Designing a nanobody against a Nitrososphaera Roadblock/LAMTOR2 domain-containing protein

Target sequence: MAEAKQFCADVLALDPSIRFAGVADSTGMSVHFVYRDGLVPLLSQEETVKSMLQAVLRSGTRVTLENKLGECAYTLSLYKKVKRVTIPLRPPTTSRPNAILMISLDANVNHDAVIDGKVMPFLQQARLEL

Starting nanobody (both chains are numbered sequentially, without an antibody numbering scheme): QVQLQESGGGLVQAGDSLRLSCAASGRTDSILFMGWFRQAPGKEREFVAASFGGGLIADSVKGRFTISRNNAKNTVYLQMNSLKPEDTAVYYCVAVQFSGSDKNVDFGTTLYWGQGTQVTVSS

Co-folded model of the target and the binder:
């Protein structure tokens, strides 16, 4: 099992436009996150932890629709200053997520190229188990 | 280390109110927030409330439950009004301790859980 800190560092390294990578467990309160070197975060650490908890809660709501819509691959929020992506992490033994990966990107990046081209392929081989 | 002590649980009738308290002791200086989860028999533990600023409340209890915190006492309170039989559960206090490094850009949390207090709501 990859440690959550190293997992976040590996995600951050996939592309220079990734500002932040964080993982929250199913409670939304056991979190680890890393920032790109030299970044001045837009949110405080407390705001970041609250935001990750809220993302876990929203993900739980989406899971209730998956028997009809299929598995949610990720969600994207486009802000003027940043792009944010939330990705449910699913153990190989179940379809239910046991964690959430949150990524923020520079606002002017082609998010499809980063997420679909680099992040999602990396996650197909991810070793984070909870 | 952080120790948590819940109090205020009990047996009540539908429509009644209860107030839960959770006091934190030990190394409390880096507690980021406190909150409540609950677990009914045969169900997964679920989020109830967290003491961020003005409080974050689970949709299932919004309008009936409120959370408040006394920072000087490191104590969080859950006011539970209009209780229903489906609120029956063990209620667990949680404290979230923040850890980070000024040298690094990596951060994490450590969770401390209380022993739980039983709330039973009879119809």
């Amino acid at each position: 099992m990859a440690e959550a800190k190293q997992f976040c560092a590996d995600v951050l390294a996939l592309d220079p436009s990734i500002r932040f990578a964080g993982v929250a467990d199913s409670t939304g309160m056991s979190v680890h996150f890393v920032y790109r070197d030299g970044l001045v975060p837009l949110l405080s650490q407390e705001e970041t932890v609250k935001s990750m908890l809220q993302a876990v809660l929203r993900s739980g709501t989406r899971v209730t629709l998956e028997n009809k819509l299929g598995e949610c691959a990720y969600t994207l929020s486009l802000y003027k200053k940043v792009k944010r992506v939330t990705i449910p992490l699913r153990p190989p033994t179940t379809s239910r997520p046991n964690a959430i990966l949150m990524i923020s990107l520079d606002a002017n990046v082609n998010h499809d190229a980063v997420i679909d081209g680099k992040v999602m392929p990396f996650l197909q081989q991810a070793r984070l188990e909870l | 280390q952080v120790q948590l002590q819940e109090s205020g649980g009990g047996l009540v009738q539908a429509g009644d109110s209860l107030r839960l308290s959770c006091a934190a002791s030990g190394r409390t200086d880096s507690i980021l927030f406190m909150g409540w989860f609950r677990q009914a028999p045969g169900k997964e533990r679920e989020f109830v409330a967290a003491s961020f600023g003005g409080g974050l409340i689970a949709d299932s209890v919004k309008g009936r439950f409120t959370i408040s915190r006394n920072n000087a006492k490191n104590t969080v309170y859950l006011q539970m009004n209009s209780l229903k039989p489906e609120d029956t559960a063990v209620y667990y206090c949680v404290a979230v301790q923040f850890s980070g490094s000024d040298k690094n850009v990596d951060f994490g949390t450590t969770l401390y859980w209380g022993q739980g207090t039983q709330v039973t709501v009879s119809s």

All structures and binding effects here are computer predictions, not measurements.

Q: How does the nanobody fare with F107Y and L111F in CDR3?

A: This mutant ranks far worse and has no reliable pose. In the starting design, F107 forms a backbone hydrogen bond with target F33 and rests against target F33, Y35 and Q45, while L111 meets target M29 and S30. Both substitutions add bulk, but their effects cannot be separated. The starting design remains the incumbent.

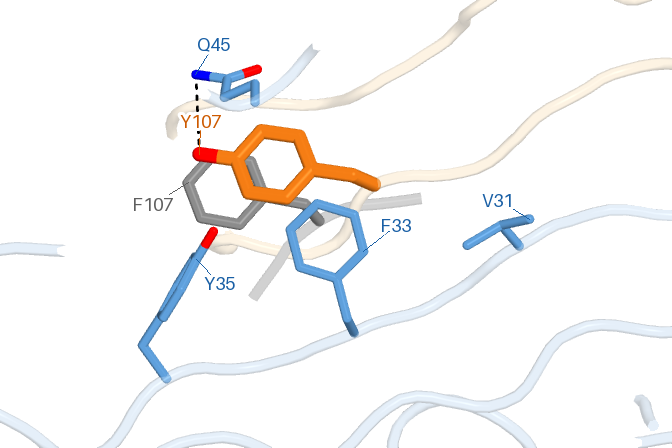
F107Y near target V31, F33, Y35 and Q45, with the old side chain gray, the new one orange and target residues blue. In every panel, a dashed line is a polar contact in that particular model; some don't hold up in repeat predictions, and the text doesn't count them.

Q: What about V96M and F107K, also in CDR3?

A: The pair is predicted to destabilize the complex greatly, leaving its geometry uncertain. Methionine lengthens a side chain already touching target M29, and lysine puts a charge where a ring lay against target aromatics. Either could be costly.

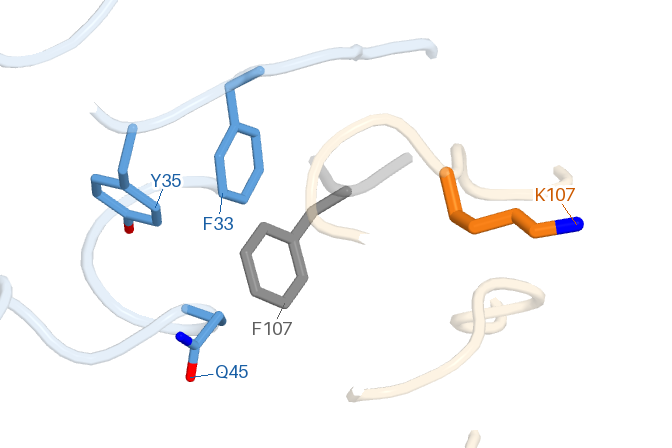
F107K, overlaid on the earlier pose, beside target F33, Y35 and Q45.

Q: How does F33D in CDR1 combine with V105L in CDR3?

A: The mutant ranks far worse, with no dependable placement. Binder F33 covered target M29 and V49, a greasy surface that probably suits aspartate poorly. V105 touched target Y35 and hydrogen-bonded to it backbone to backbone, a bond leucine could in principle keep.

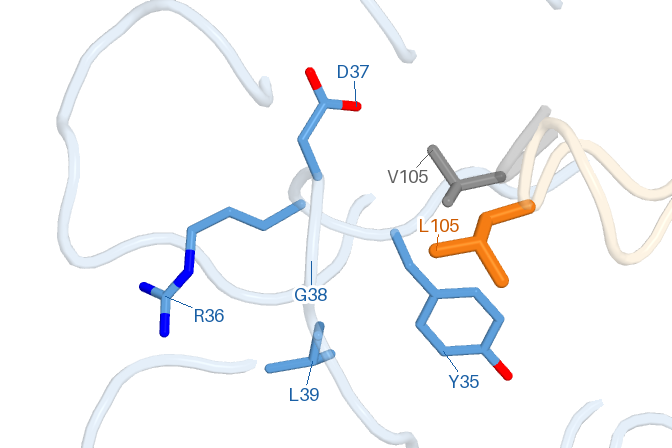
V105L with target Y35, R36, D37 and L39.

Q: What follows from L56I in CDR2 and D106S in CDR3?

A: A large destabilization is predicted, and the pose is unresolved. Isoleucine moves the branch point of a side chain that lay on target L53. Serine removes the charge of D106, which touched target K5 and V34 and formed a salt bridge with K5. Neither change can be singled out.

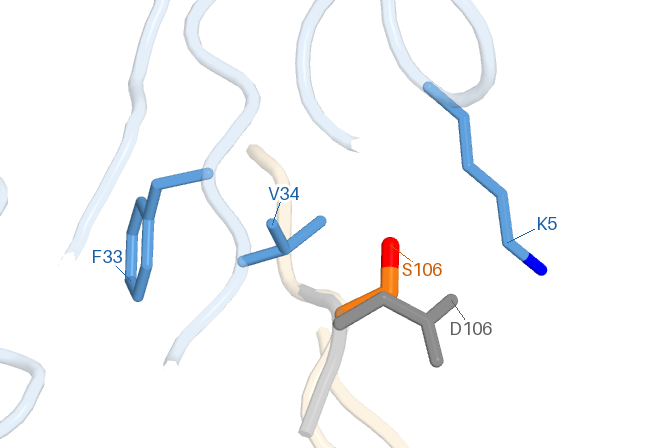
D106S beside target K5, F33 and V34.

Q: How does CDR3 respond to V105G with F107Y?

A: This mutant ranks far below the incumbent and cannot be placed reliably. Glycine removes the side chain next to target Y35 and may loosen the backbone that pairs with the target's strand. The hydroxyl added at binder position 107 could also contribute.

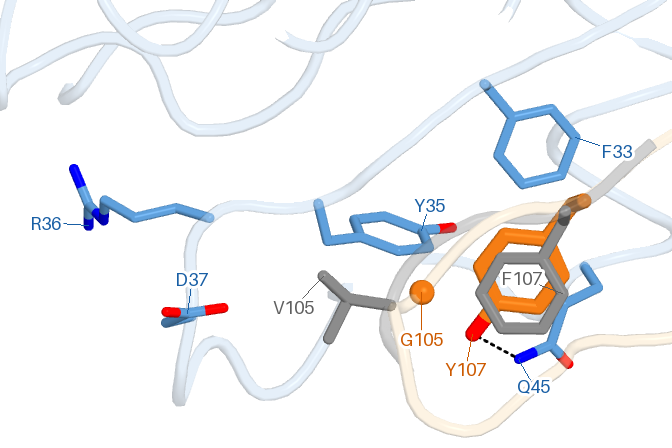
V105G and F107Y near target F33, Y35 and Q45.

Q: What is the effect of L56A in CDR2 with G108L in CDR3?

A: The complex is predicted to be much less stable, with no trustworthy pose. Alanine trims the hydrophobic side chain facing target L53, while leucine adds bulk where glycine only grazed target V31 and H32. The cause remains open.

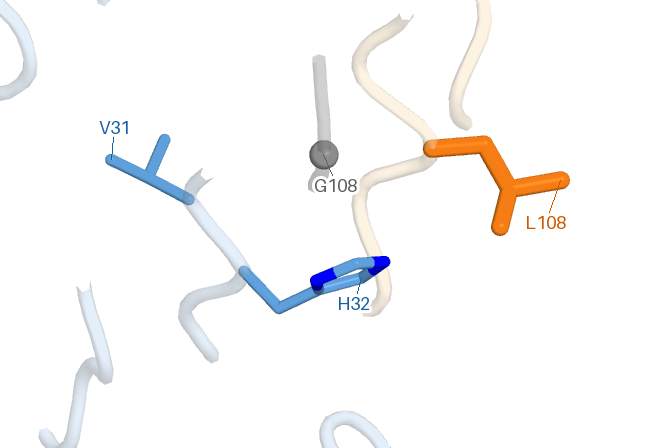
G108L, overlaid on the earlier pose, near target V31 and H32.

Q: What happens with the CDR3 neighbors D106V and F107Y?

A: The ranking is about unchanged, so the incumbent stays. V106 still touches target K5 and V34 but loses the salt bridge, and Y107 keeps the contacts of phenylalanine. Binder E44 also gains a salt bridge with target R96, possibly compensating. Since tyrosine is tolerated here, the earlier F107Y losses may reflect its partner substitutions.

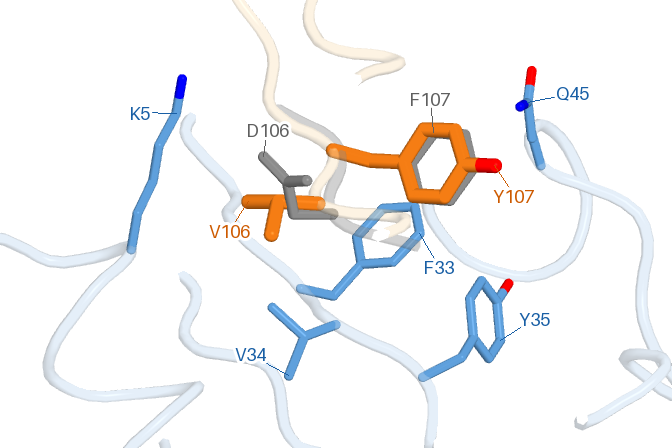
D106V and F107Y with target K5, F33, V34, Y35 and Q45.

Q: Where does F52Y in CDR2 with F98S in CDR3 rank?

A: It ranks about level and is not carried forward. Binder F52 lay against helical target residues K50 and L53; tyrosine keeps K50 and trades L53 for E46. Serine gives up the contact with target Q45. Binder D106 and F107 pick up target H32 and V49, respectively, while V105 and F107 lose their packing with target Y35. Gains and losses may cancel.

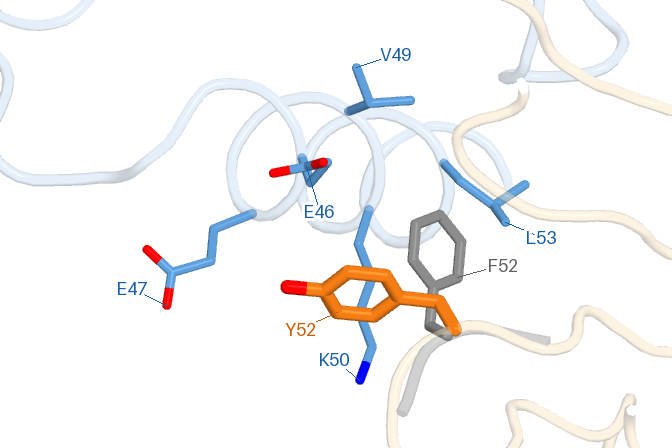
F52Y near target E46, V49, K50 and L53.

Q: And F33Y in CDR1 with F52D in CDR2?

A: This pair ranks worse. Binder Y33 keeps target M29 and V49 and reaches L53, and binder L56 gains target Q54. D52 forms a salt bridge with target K50 but leaves L53, while binder V105 stops packing against target Y35. The new charge pair may not repay the lost hydrophobic cover, though the tyrosine could share the blame.

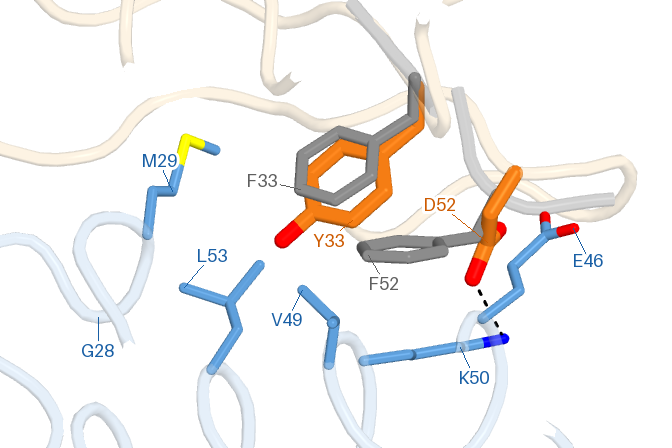
F33Y and F52D with target M29, V49, K50 and L53.

Q: What do T109S and L111Y do in CDR3?

A: They are predicted to destabilize the complex severely, and no clear pose emerges. T109 hydrogen-bonded to the backbone of target M29 and V31 and nestled against V31. Serine keeps the hydroxyl but lacks the methyl group that may help position it. Tyrosine could also crowd target M29 and S30, where L111 sat.

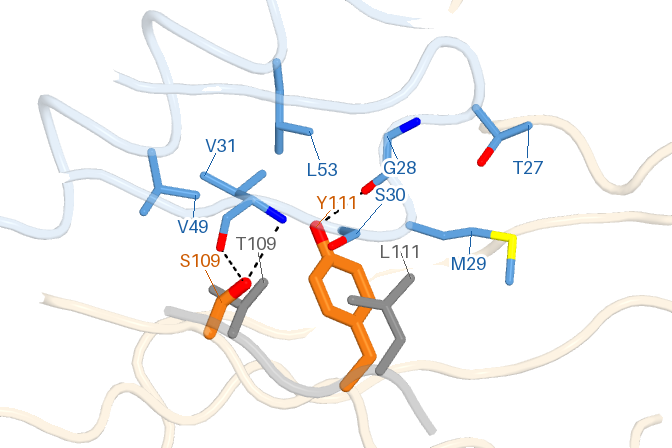
T109S and L111Y near target M29, S30 and V31.

Q: How about L56S in CDR2 with F107M in CDR3?

A: The result ranks far worse, and its binding geometry is uncertain. Serine offers little hydrophobic surface to target L53, and methionine replaces the rigid ring beside target F33 and Y35 with a flexible chain. Packing could suffer at either site.

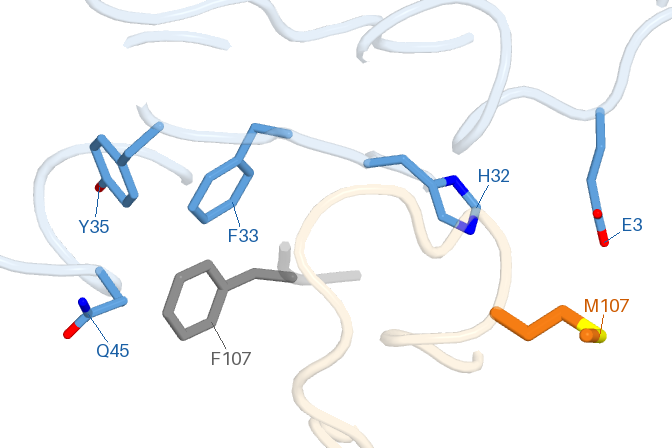
F107M, overlaid on the earlier pose, with target F33, Y35 and Q45.

Q: What comes of F52L and G53E in CDR2?

A: The mutant ranks better and becomes the incumbent. L52 stays against target K50 and exchanges target L53 for E46. Binder G53 had no lasting contact, whereas E53 makes a salt bridge and a backbone hydrogen bond with target K50, despite lying near the like-charged target E47. Engaging the lysine while keeping position 52 hydrophobic plausibly helps, but neither substitution is tested alone.

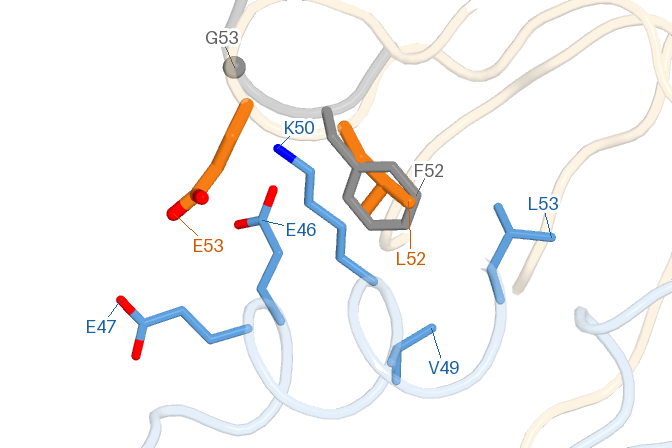
F52L and G53E beside target E46, E47, K50 and L53.

Q: How do F33I in CDR1 and D106N in CDR3 compare with this incumbent?

A: They are predicted to destabilize the complex. Binder I33 reaches target V49 but no longer M29. N106 stays beside target K5 and V34 without the salt bridge. Because the D106V mutant held its rank without that bridge, the lost ring is a reasonable suspect, though unproven.

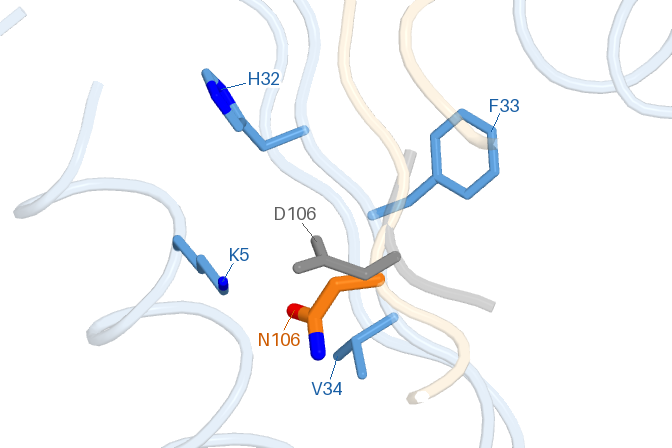
D106N near target K5, H32 and V34.

Q: What results from F107L and G108Y in CDR3?

A: The ranking hardly moves, and the incumbent is retained. In the incumbent, F107 touches target V31, F33, Q45 and V49. Leucine keeps the packing and backbone bond with F33, drops the others and meets target Y35. Y108 settles against target H32, so position 108 can hold a large residue. Binder N104 adds hydrogen bonds to the backbone of target Y35 and L39, perhaps offsetting the smaller side chain at 107.

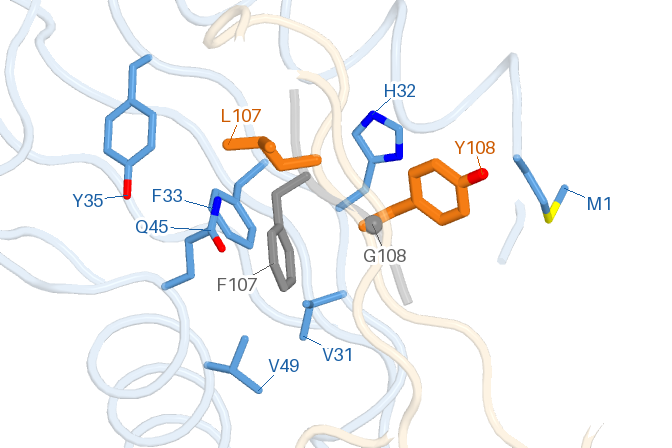
F107L and G108Y with target V31, H32, F33, Y35 and Q45.

Q: What about V96G and F98P, both in CDR3?

A: Predicted stability is about the same, and neither is kept. Glycine loses target M29, as does framework residue F47, and proline loses a faint contact with target Q45. Meanwhile binder L52 gains target V49 and binder E53 gains target E47. Those gains may compensate, or V96 may simply contribute little.

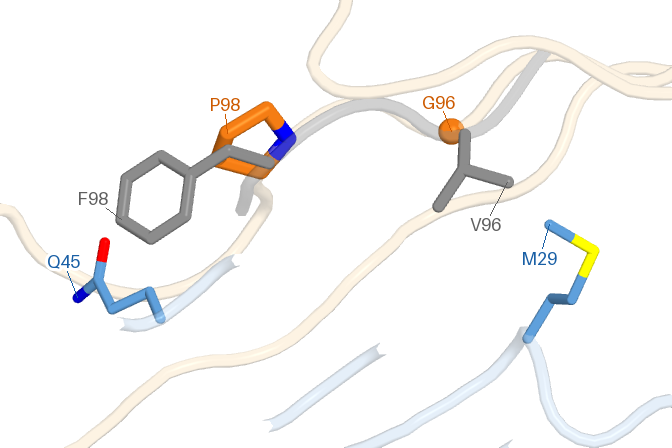
V96G and F98P near target M29 and Q45.

Q: How does the CDR3 pair F98L and V105K fare?

A: It is predicted to stabilize the complex and becomes the incumbent. Where F98 only brushed target Q45, leucine sits against both Q45 and target F33. K105 preserves valine's backbone bond and packing with target Y35, with no new salt bridge. The closer fit at 98 is the visible gain, although lysine may contribute too.

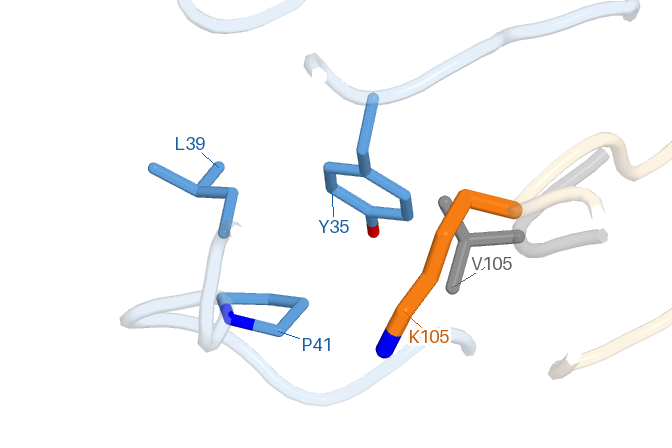
V105K beside target Y35, L39 and P41.

Q: What happens with L56P in CDR2 and F107L in CDR3?

A: This mutant ranks worse. P56 keeps target L53 and Q54 and adds L57, while L107 keeps target F33 and Q45 but loses Y35. Binder L98 also loses target F33, although binder T109 gains target V49 and binder E53 no longer sits near target E46. F107L was tolerated alongside G108Y, so proline's backbone constraint or uncompensated loss of aromatic packing could be responsible.

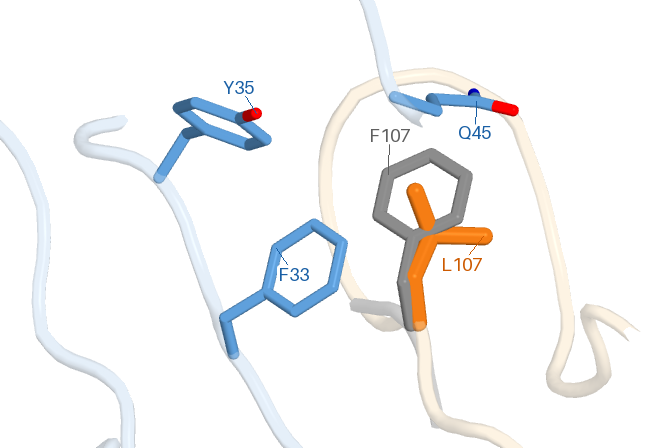
F107L with target F33, Y35 and Q45.

The best design overall carries F52L, G53E, F98L and V105K. It ranks better than the start and has a confidently predicted interface.

Final sequence: QVQLQESGGGLVQAGDSLRLSCAASGRTDSILFMGWFRQAPGKEREFVAASLEGGLIADSVKGRFTISRNNAKNTVYLQMNSLKPEDTAVYYCVAVQLSGSDKNKDFGTTLYWGQGTQVTVSS

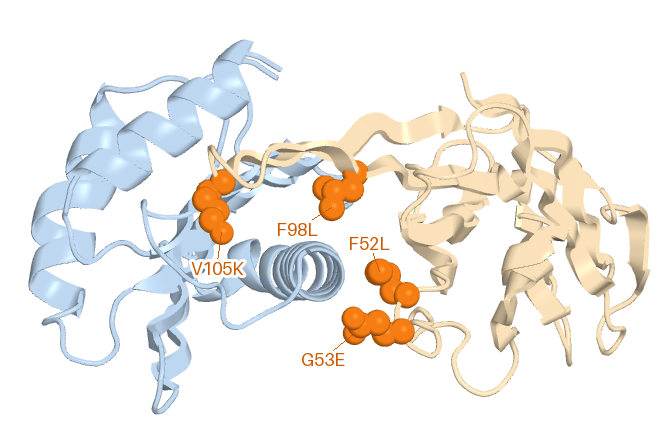
The whole final complex, with the target pale blue, the binder pale orange and side chains that differ from the start as orange spheres.

The predictions favor a CDR3 that pairs with the target's strand, binder 105 to Y35, 107 to F33 and 109 to V31. Phenylalanine at 107 has the best support, with tyrosine and leucine each tolerated in one setting. Leucine at 98 and lysine at 105 are favored together, and D106 complements target K5, though its charge appears replaceable.

They also favor hydrophobic cover for target M29, V49, L53 and L57, supplied by binder L32, F33, F37, F47, L56, V94, V96 and L111. Near target K50, they prefer leucine at 52 paired with glutamate at 53.

Mutants that alter binder F33, L56, T109 or L111, put glycine or leucine at 105, or put lysine or methionine at 107 all rank worse. The predictions argue against those changes, with the caution that each comes paired with a second substitution.